# Mutating a minibinder against a PTS EIIA type-2 domain

Our target was a PTS EIIA type-2 domain-containing protein from a Planctomycetota bacterium.

Target sequence: MKMLGFLSQDAIVTDMKSAAKEDAIKELIQVLVEQGQVSADDQDAILKAVLDREAIGSTGLGDGIAIPHVKDCAQVEGLTGAFGRSSSGIQFDAIDGKPVHLVFLILGGPNTTEEHIQVLRKLAALRMNTHFLRFLRNAEDHQGLVDTIQEMAGSVA

Starting binder: QNYSAKELAEFAYGYFVDPAPKDDPEVLEFEKAISDSKELPESEKKFLKQMLKELFPEVYKNQ

Backbone model:
């Protein structure tokens, strides 16, 4: 089952290792490869596409959250993505100048623009919920992250 | 042109999904529509305007 319309429970990283934007995006793409949602042969193309979008304007829009993404990703079907939490923080060039601790990667396959927009609207609403962000950052383990995401996603629907 | 809160949000998030070059008057007109909306919550107005500023920095360079 995909939470928020894109996120599998198995594509959740409880504590990311990366400290910088490019490494963080790469780390999440690697999770999708390990889970079989992205081919290993496609990793570099997907990374480049996400970084090209990110270069237009940072998706680190404040409050410790970033939403790196790309549309028309021929390498996936539907919405595919991953989530990672970083306790130490990631230098993501966020607009508030602060580290990012919560990263939602979204890969939009062909013809998914409307679904993609609705996911981003939901994430923006959850970003403004200080309890949601605090619970994600303080969850004790992977199941705690899963439970938090499922509960809070239901509250914005 | 009058936009609903839903239309304004969907347009702004659409730019976030797929940023494309826009001319300065179009971006500023859209920002004004966001600011003037009576239906959008103030917190969402603030967020959407931050998004436009990040996506179209040249439009806001002299502000």
């Amino acid at each position: 089952m995909k939470m928020l319309g894109f996120l599998s429970q198995d594509a959740i990283v409880t504590d990311m290792k990366s400290a910088a934007k490019e490494d963080a995006i790469k780390e999440l793409i690697q999770v999708l490869v390990e889970q079989g949602q992205v081919s290993a042969d496609d990793q570099d193309a997907i990374l480049k596409a996400v970084l090209d979008r990110e270069a237009i304007g940072s998706t680190g829009l404040g409050d410790g959250i970033a939403i790196p993404h790309v549309k028309d990703c021929a390498q996936v079907e539907g919405l595919t993505g991953a989530f990672g939490r970083s306790s130490s923080g990631i230098q993501f060039d966020a607009i508030d100048g602060k580290p990012v601790h919560l990263v939602f990667l979204i890969l939009g396959g062909p013809n998914t623009t409307e679904e993609h927009i609705q996911v981003l609207r939901k994430l923006a609403a959850l970003r403004m919920n200080t309890h949601f962000l605090r619970f994600l950052r303080n969850a004790e383990d992977h199941q705690g992250l899963v439970d938090t995401i499922q509960e809070m996603a239901g509250s914005v629907a | 042109q009058n936009y609903s809160a839903k239309e304004l949000a969907e347009f702004a998030y659409g730019y976030f999904v797929d940023p494309a070059p826009k001319d300065d008057p179009e971006v500023l007109e859209f920002e004004k529509a966001i600011s003037d909306s009576k239906e959008l919550p103030e917190s969402e107005k603030k967020f959407l305007k931050q998004m436009l500023k990040e996506l179209f920095p040249e439009v806001y360079k002299n502000q």

Every structure and binding effect you will meet here was computed, and none was measured.

## 1. A9E and F16Y

With A9E and F16Y, the binder was predicted to hold the target less firmly. In helix 1, Ala9 had rested against the target's Arg121, while Phe16 lay among its Thr59, Leu61, His69 and Leu120. The mutant could not be placed reliably, so we kept the parent. A hydroxyl may suit that largely nonpolar pocket poorly, but we cannot separate the two mutations.

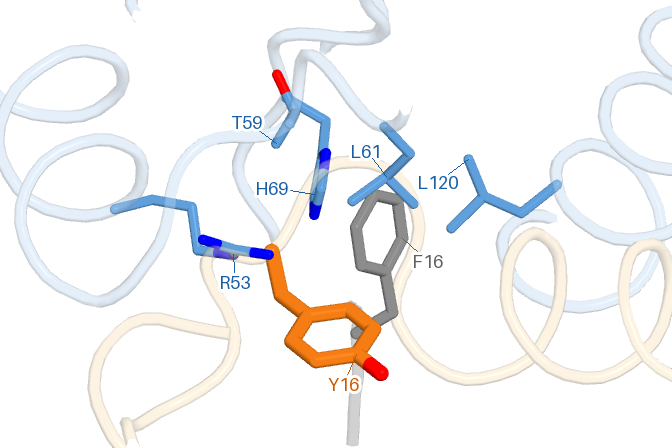
F16Y overlaid on the parent's pose near target Arg53, Thr59, Leu61, His69 and Leu120, with the old side chain gray, the new one orange and the target blue. Dashes in these pictures mark polar contacts in a single prediction; only those that persist from model to model count as bonds in the text.

## 2. F47N and L55D

For the F47N and L55D mutant, predicted binding weakened. In helix 3, Phe47 had covered the target's Leu61, Ala124 and Arg127, while Leu55 only grazed its Arg53. No dependable pose emerged, perhaps because a small polar asparagine cannot replace that ring. The parent stayed.

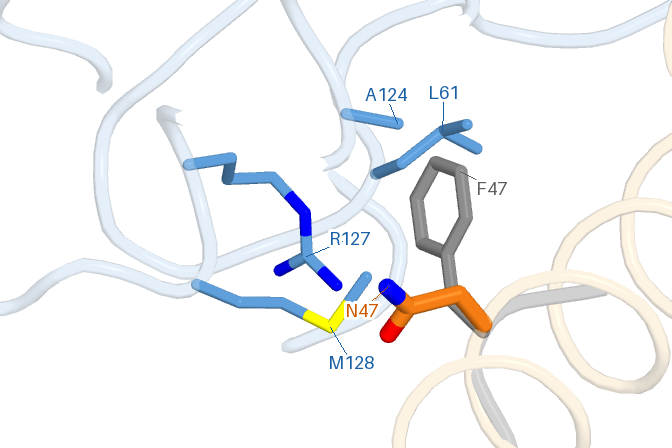
F47N overlaid on the parent's pose, with target Leu61, Ala124, Arg127 and Met128.

## 3. A9S and V17L

Next came A9S and V17L, which appeared in the model to enhance binding. Leu17, in helix 1, kept valine's contacts with the target's Lys71, His116, Ile117 and Leu120, reached its Thr113, and made a backbone hydrogen bond to its His69. Ser9 only brushed the target's Arg121, which lost its salt bridge to binder Glu44. The longer leucine plausibly filled its site better, though it was not tested alone. This became the parent.

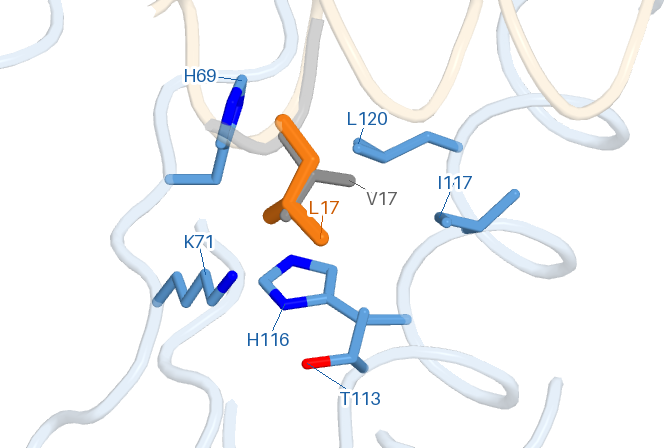
V17L among target His69, Lys71, Thr113, His116, Ile117 and Leu120.

## 4. E10R and L55D

By the calculation, E10R with L55D severely compromised binding. Binder Glu10 had hydrogen-bonded to the target's Gln118, and Leu55 had skimmed its Arg53, Ile56 and Gly57. The mutant's position was uncertain. Arginine may have been unwelcome near the target's Arg121, but Asp55 had now featured in both this setback and an earlier one. We kept neither.

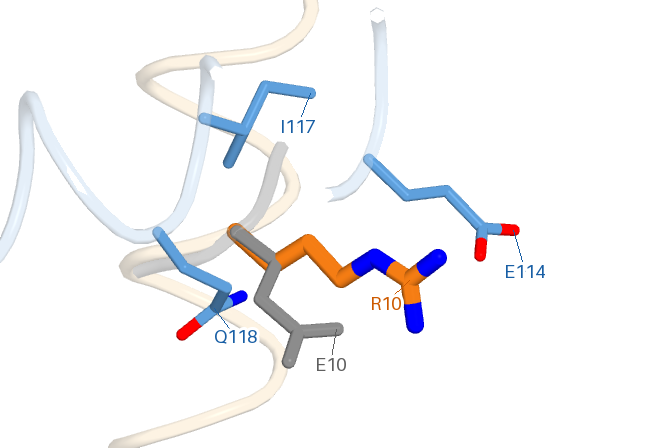
E10R overlaid on the parent's pose, with target Glu114, Ile117 and Gln118.

## 5. E10Y, L17F and D18E

With E10Y, L17F and D18E, the binder was predicted to grip far less firmly. These mutations altered the residue bonded to the target's Gln118, the leucine against its Ile117 and Leu120, and the loop aspartate paired with its Lys71. With no trustworthy pose, we could not tell which mattered, and the parent stood.

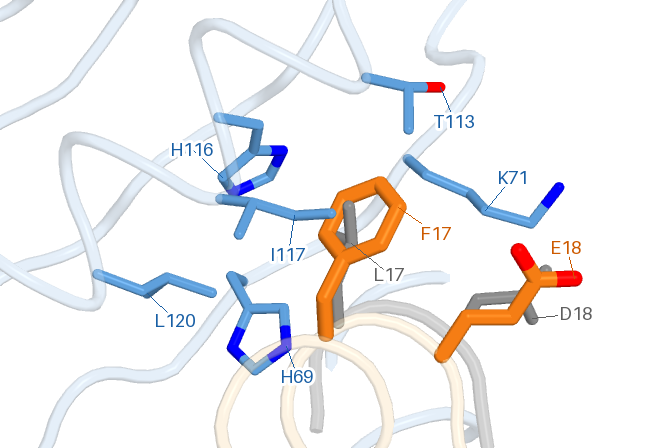
L17F and D18E beside target His69, Lys71, Thr113, His116, Ile117 and Leu120.

## 6. P19L, I34V and Q50K

For P19L, I34V and Q50K, computed binding fell sharply. The binder's loop residue Pro19 had leaned on the target's Arg53 and Ile56, and Gln50 on its Ile95; Ile34, in helix 2, made no lasting contact. The mutant found no clear pose and was dropped. Losing proline may have loosened the loop.

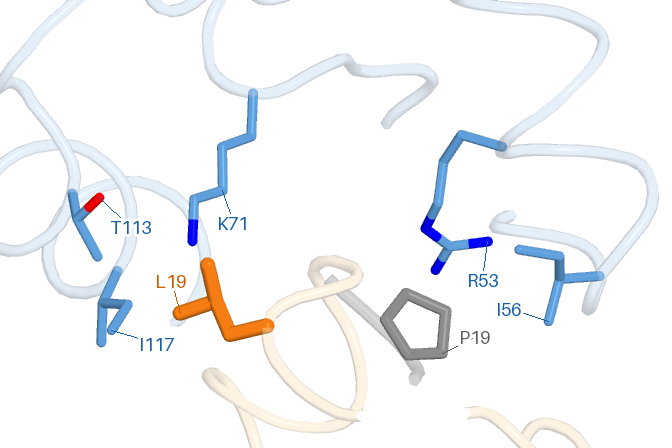
P19L overlaid on the parent's pose, with target Arg53, Ile56, Lys71, Thr113 and Ile117.

## 7. S9H, F16I and L17V

Modeled together, S9H, F16I and L17V appeared to impair binding greatly. The binder had already accommodated Val17, so suspicion fell more on the other two. Histidine added bulk beside the target's Arg121, and isoleucine removed the ring from the pocket around its Leu61 and His69. No reliable pose tested either idea, and we kept the parent.

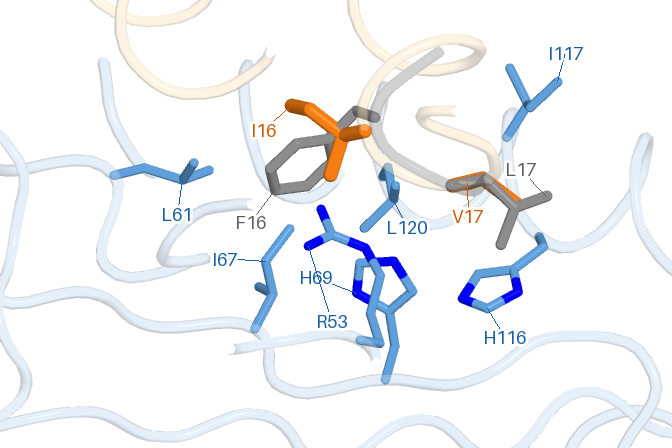
L17V and F16I near target Arg53, Leu61, Ile67, His69, His116, Ile117 and Leu120.

## 8. P19T and E54Q

The calculation suggested that P19T with E54Q compromised binding. Again the proline against the target's Arg53 and Ile56 was gone, and Glu54, touching its Ile95 from helix 3, lost its charge. The pose was unresolved and the parent stayed. Both proline replacements had fared poorly, though always alongside other mutations.

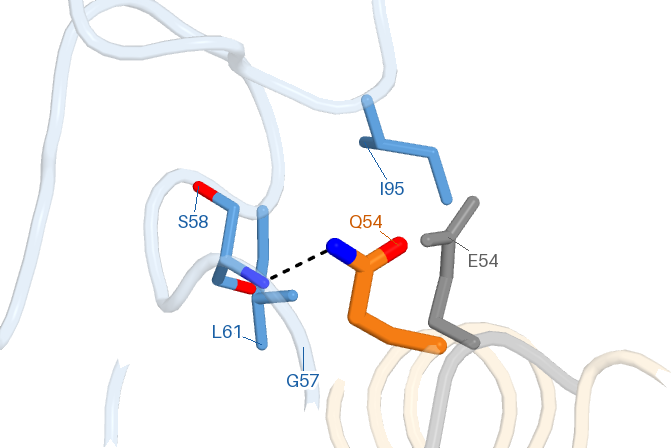
E54Q beside target Gly57, Ser58, Leu61 and Ile95.

## 9. Y13F and L17F

With Y13F and L17F, the binder was predicted to hold on more firmly. Phe13, in helix 1, kept tyrosine's contacts with the target's Arg121 and Ala124 and added its Leu120. Phe17 covered the same residues as leucine, without the backbone bond to target His69. Elsewhere, binder Ser9 and Glu10 engaged the target's Arg121, and Glu44 paired with its Arg127.

Two nonpolar rings plausibly suited this stretch of target helix, and both were carried forward. Notice that L17F was also in mutant 5, so its company mattered.

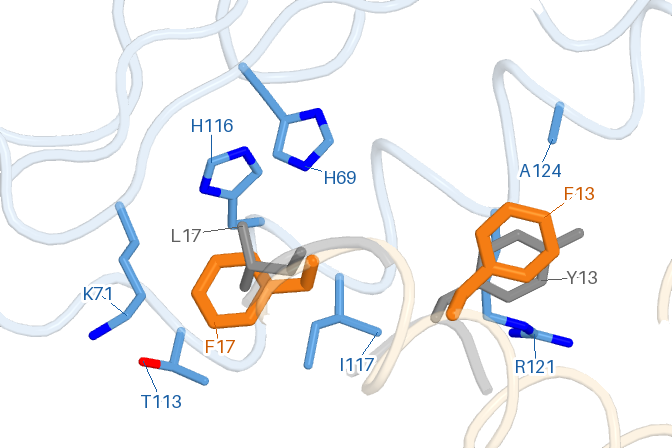
L17F and Y13F against target His69, Lys71, Thr113, His116, Ile117, Arg121 and Ala124.

## 10. F13Y and F47Y

For F13Y and F47Y, predicted binding shrank dramatically. Each added a hydroxyl to a binder ring, one against the target's Leu120, Arg121 and Ala124, the other against its Leu61, Ile95 and Arg127. No credible pose remained, and neither was kept. Burying hydroxyls can be costly, although earlier parents had tolerated Tyr13.

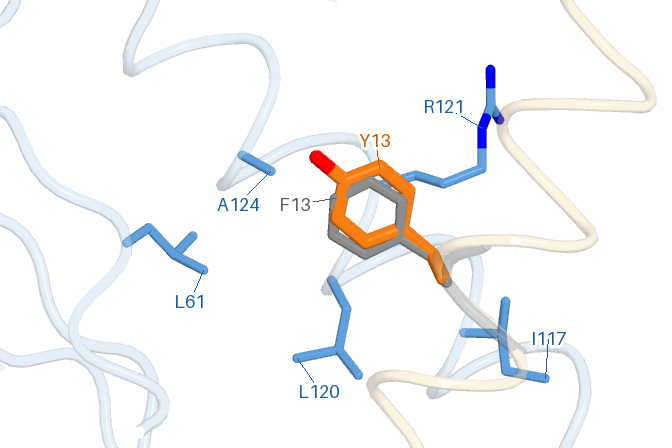
F13Y near target Leu61, Ile117, Leu120, Arg121 and Ala124.

## 11. S9P and F13Y

Here we had S9P and F13Y, which appeared in the model to impair binding badly. Proline removed the serine that hydrogen-bonded to the target's Arg121 and, lacking a backbone NH, may have distorted helix 1. The pose was uncertain, and the restored tyrosine could also have contributed. The parent stayed.

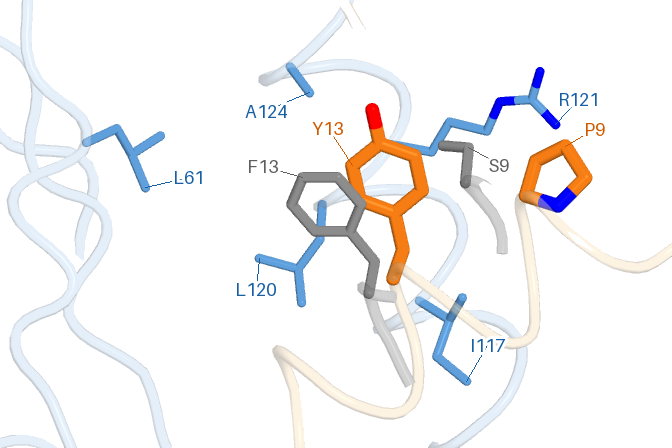
F13Y and S9P near target Leu61, Ile117, Leu120, Arg121 and Ala124.

## 12. K22F and F47E

According to the calculation, K22F with F47E strongly compromised binding. The binder's loop residue Lys22 had hardly reached the target's Ile56, whereas Phe47 lay against its Leu61, Ile95 and Arg127. You might expect glutamate to pair with that arginine, but no convincing pose appeared. The neighboring hydrophobic surface probably needed the ring, and we kept the parent.

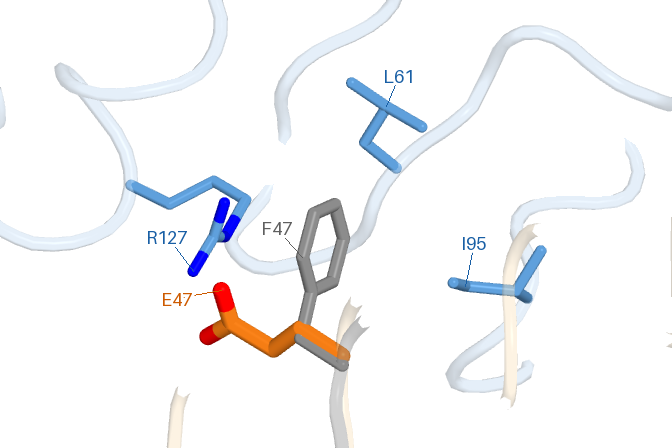
F47E overlaid on the parent's pose, with target Leu61, Ile95 and Arg127.

## 13. F17I

With F17I alone, the binder was predicted to hold the target less firmly. Ile17 still met the target's Lys71, His116, Ile117 and Leu120, but fell short of its Thr113. Binder Ser9 and Glu10 picked up contacts, while Gln50 and Met51 let go of the target's Ile95 and Leu61. The larger ring apparently filled this site better and helped seat helix 3 too. Phe17 stayed.

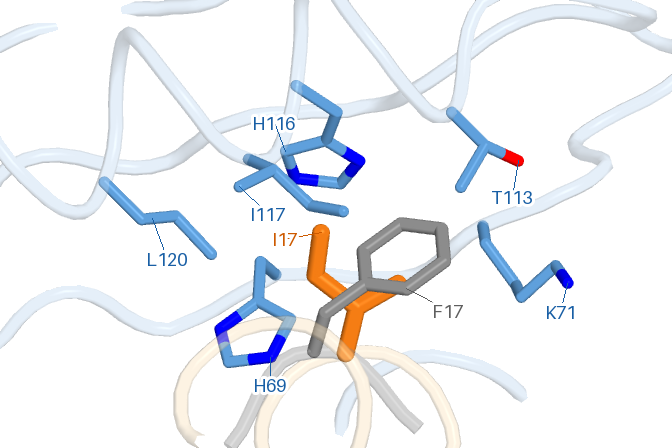
F17I among target His69, Lys71, Thr113, His116, Ile117 and Leu120.

## 14. F13Y, F17K and E44Q

For F13Y, F17K and E44Q, computed binding dropped steeply. Both binder rings beside the target's Leu120 gave way to more polar residues, and Glu44, in helix 3, lost the charge that paired with its Arg127. Lysine may also have repelled the target's Lys71. Without a dependable pose these remained guesses, and the parent stood.

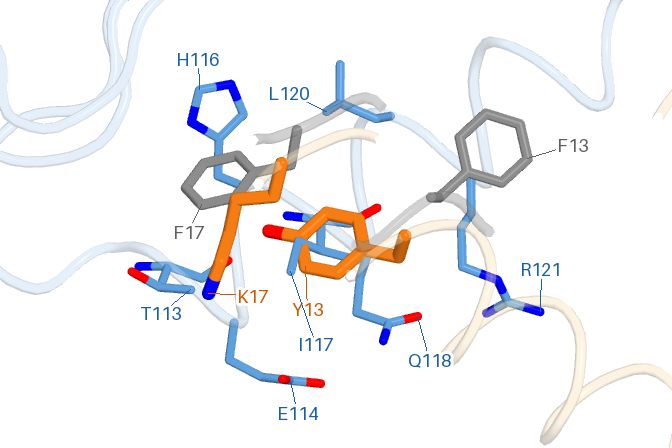
F13Y and F17K overlaid on the parent's pose, with target Thr113, Glu114, His116, Ile117, Gln118, Leu120 and Arg121.

## 15. E10K, F13D and F17Y

When E10K, F13D and F17Y were modeled, they appeared to impair binding severely. Lysine reversed a charge that had paired with the target's Arg121, aspartate replaced a ring against its Leu120 and Ala124, and tyrosine brought a hydroxyl toward its Ile117. Any of these might explain the lack of a settled pose. None was kept.

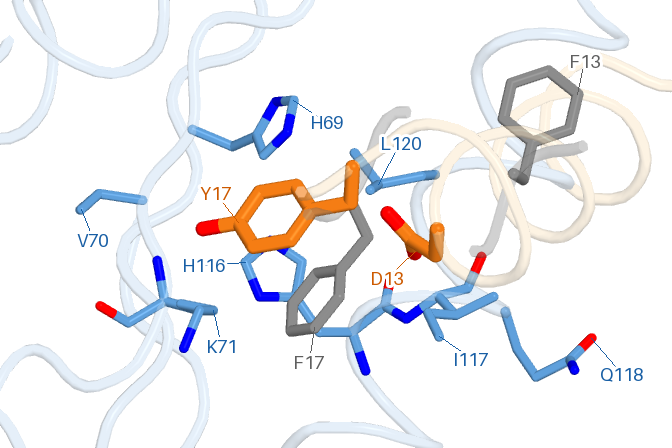
F17Y and F13D overlaid on the parent's pose, with target His69, Val70, Lys71, His116, Ile117, Gln118 and Leu120.

## 16. K6D

In the calculation, K6D appeared to boost binding. Lys6, early in helix 1, had only grazed the target's Arg121, a like charge. Asp6 formed a salt bridge and a backbone hydrogen bond with that arginine, while binder Glu10 gave up its own bridge to it. This mutation stood alone, so it earned the credit, most likely by turning repulsion into attraction. It joined the parent.

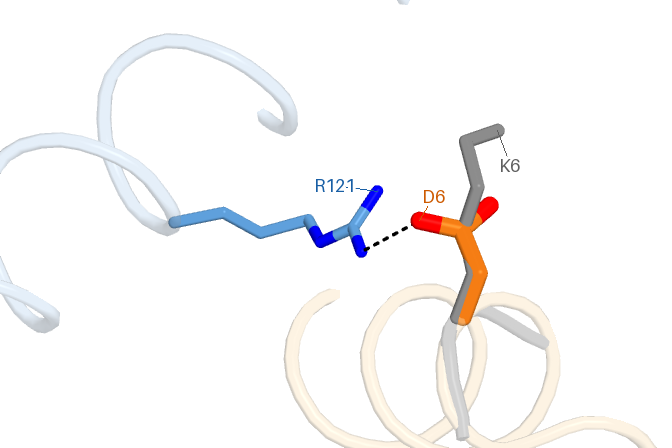
K6D beside target Arg121.

## 17. G14R, F30L and Q50A

With G14R, F30L and Q50A, the binder was predicted to hold the target more firmly. In helix 1, Gly14 had scarcely reached the target's Ile117; Arg14 lay along it and formed a salt bridge with its Glu114. Leu30, in helix 2, stayed off the interface, and Ala50 gave up glutamine's hydrogen bond to the backbone of target Ile95. Binder Asp18 also lost its bridge to the target's Lys71. Arginine seemed the likeliest contributor, though it was not isolated, and we carried all three forward.

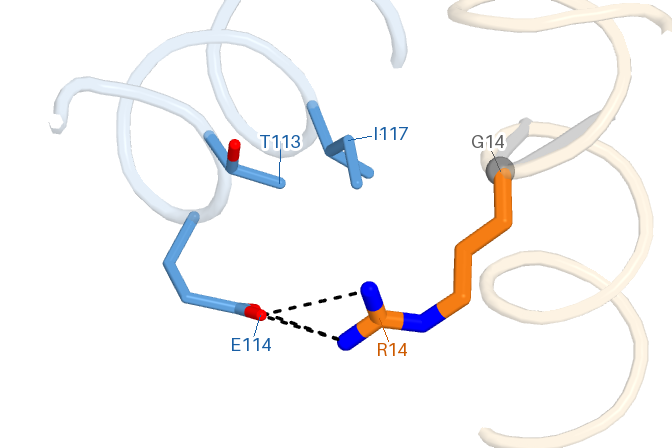
G14R with target Thr113, Glu114 and Ile117.

## 18. D6R, E10Q and F17Y

For D6R, E10Q and F17Y, predicted binding weakened greatly. Arg6 lost aspartate's hold on the target's Arg121, probably through repulsion. Gln10 removed a like charge near the target's Glu114 but made no stable contact. Tyr17 left its site for a backbone hydrogen bond to target Arg121, and binder Arg14 lost its partners, suggesting that the whole binder had shifted. We kept the parent.

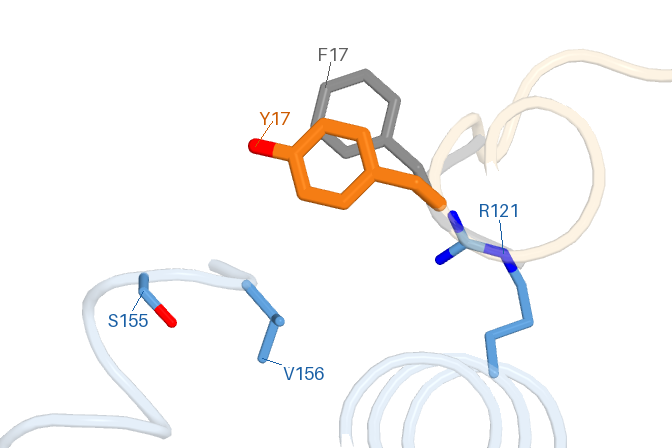
F17Y with the parent overlaid on the new pose, showing target Arg121, Ser155 and Val156.

## What this target wants

Mutant 17 was the best overall, with a confidently modeled interface and far better predicted binding than the start.

Final binder: QNYSADELSEFAFRYFFDPAPKDDPEVLELEKAISDSKELPESEKKFLKAMLKELFPEVYKNQ

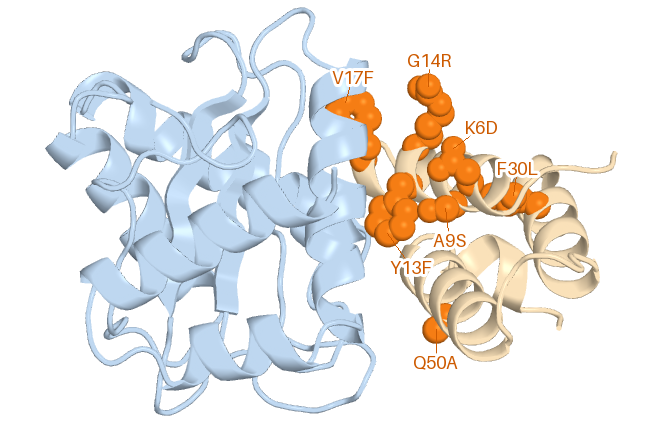
The final complex, with the target pale blue, the binder pale orange and side chains that differ from the start as orange spheres.

The predictions favored a core of phenylalanines at binder positions 13, 16, 17 and 47, covering the target's Leu61, Ile95, Ile117, Leu120 and Ala124. The evidence was most direct at 17, where phenylalanine beat isoleucine. Binder Pro19 against target Arg53 and Ile56, Met51 against Leu61, and Glu54 hydrogen-bonded to the Ser58 backbone completed the surface.

Around that core, they favored complementary charges: binder Asp6 for target Arg121, supported by a small Ser9, then binder Arg14 for target Glu114 and binder Glu44 for target Arg127.

They disfavored positive charge at binder positions 6 and 10, polar or charged replacements for the core rings, proline within helix 1, aspartate at 55 and loss of Pro19. Most of those warnings came from combined mutations, so take them as leads to test singly.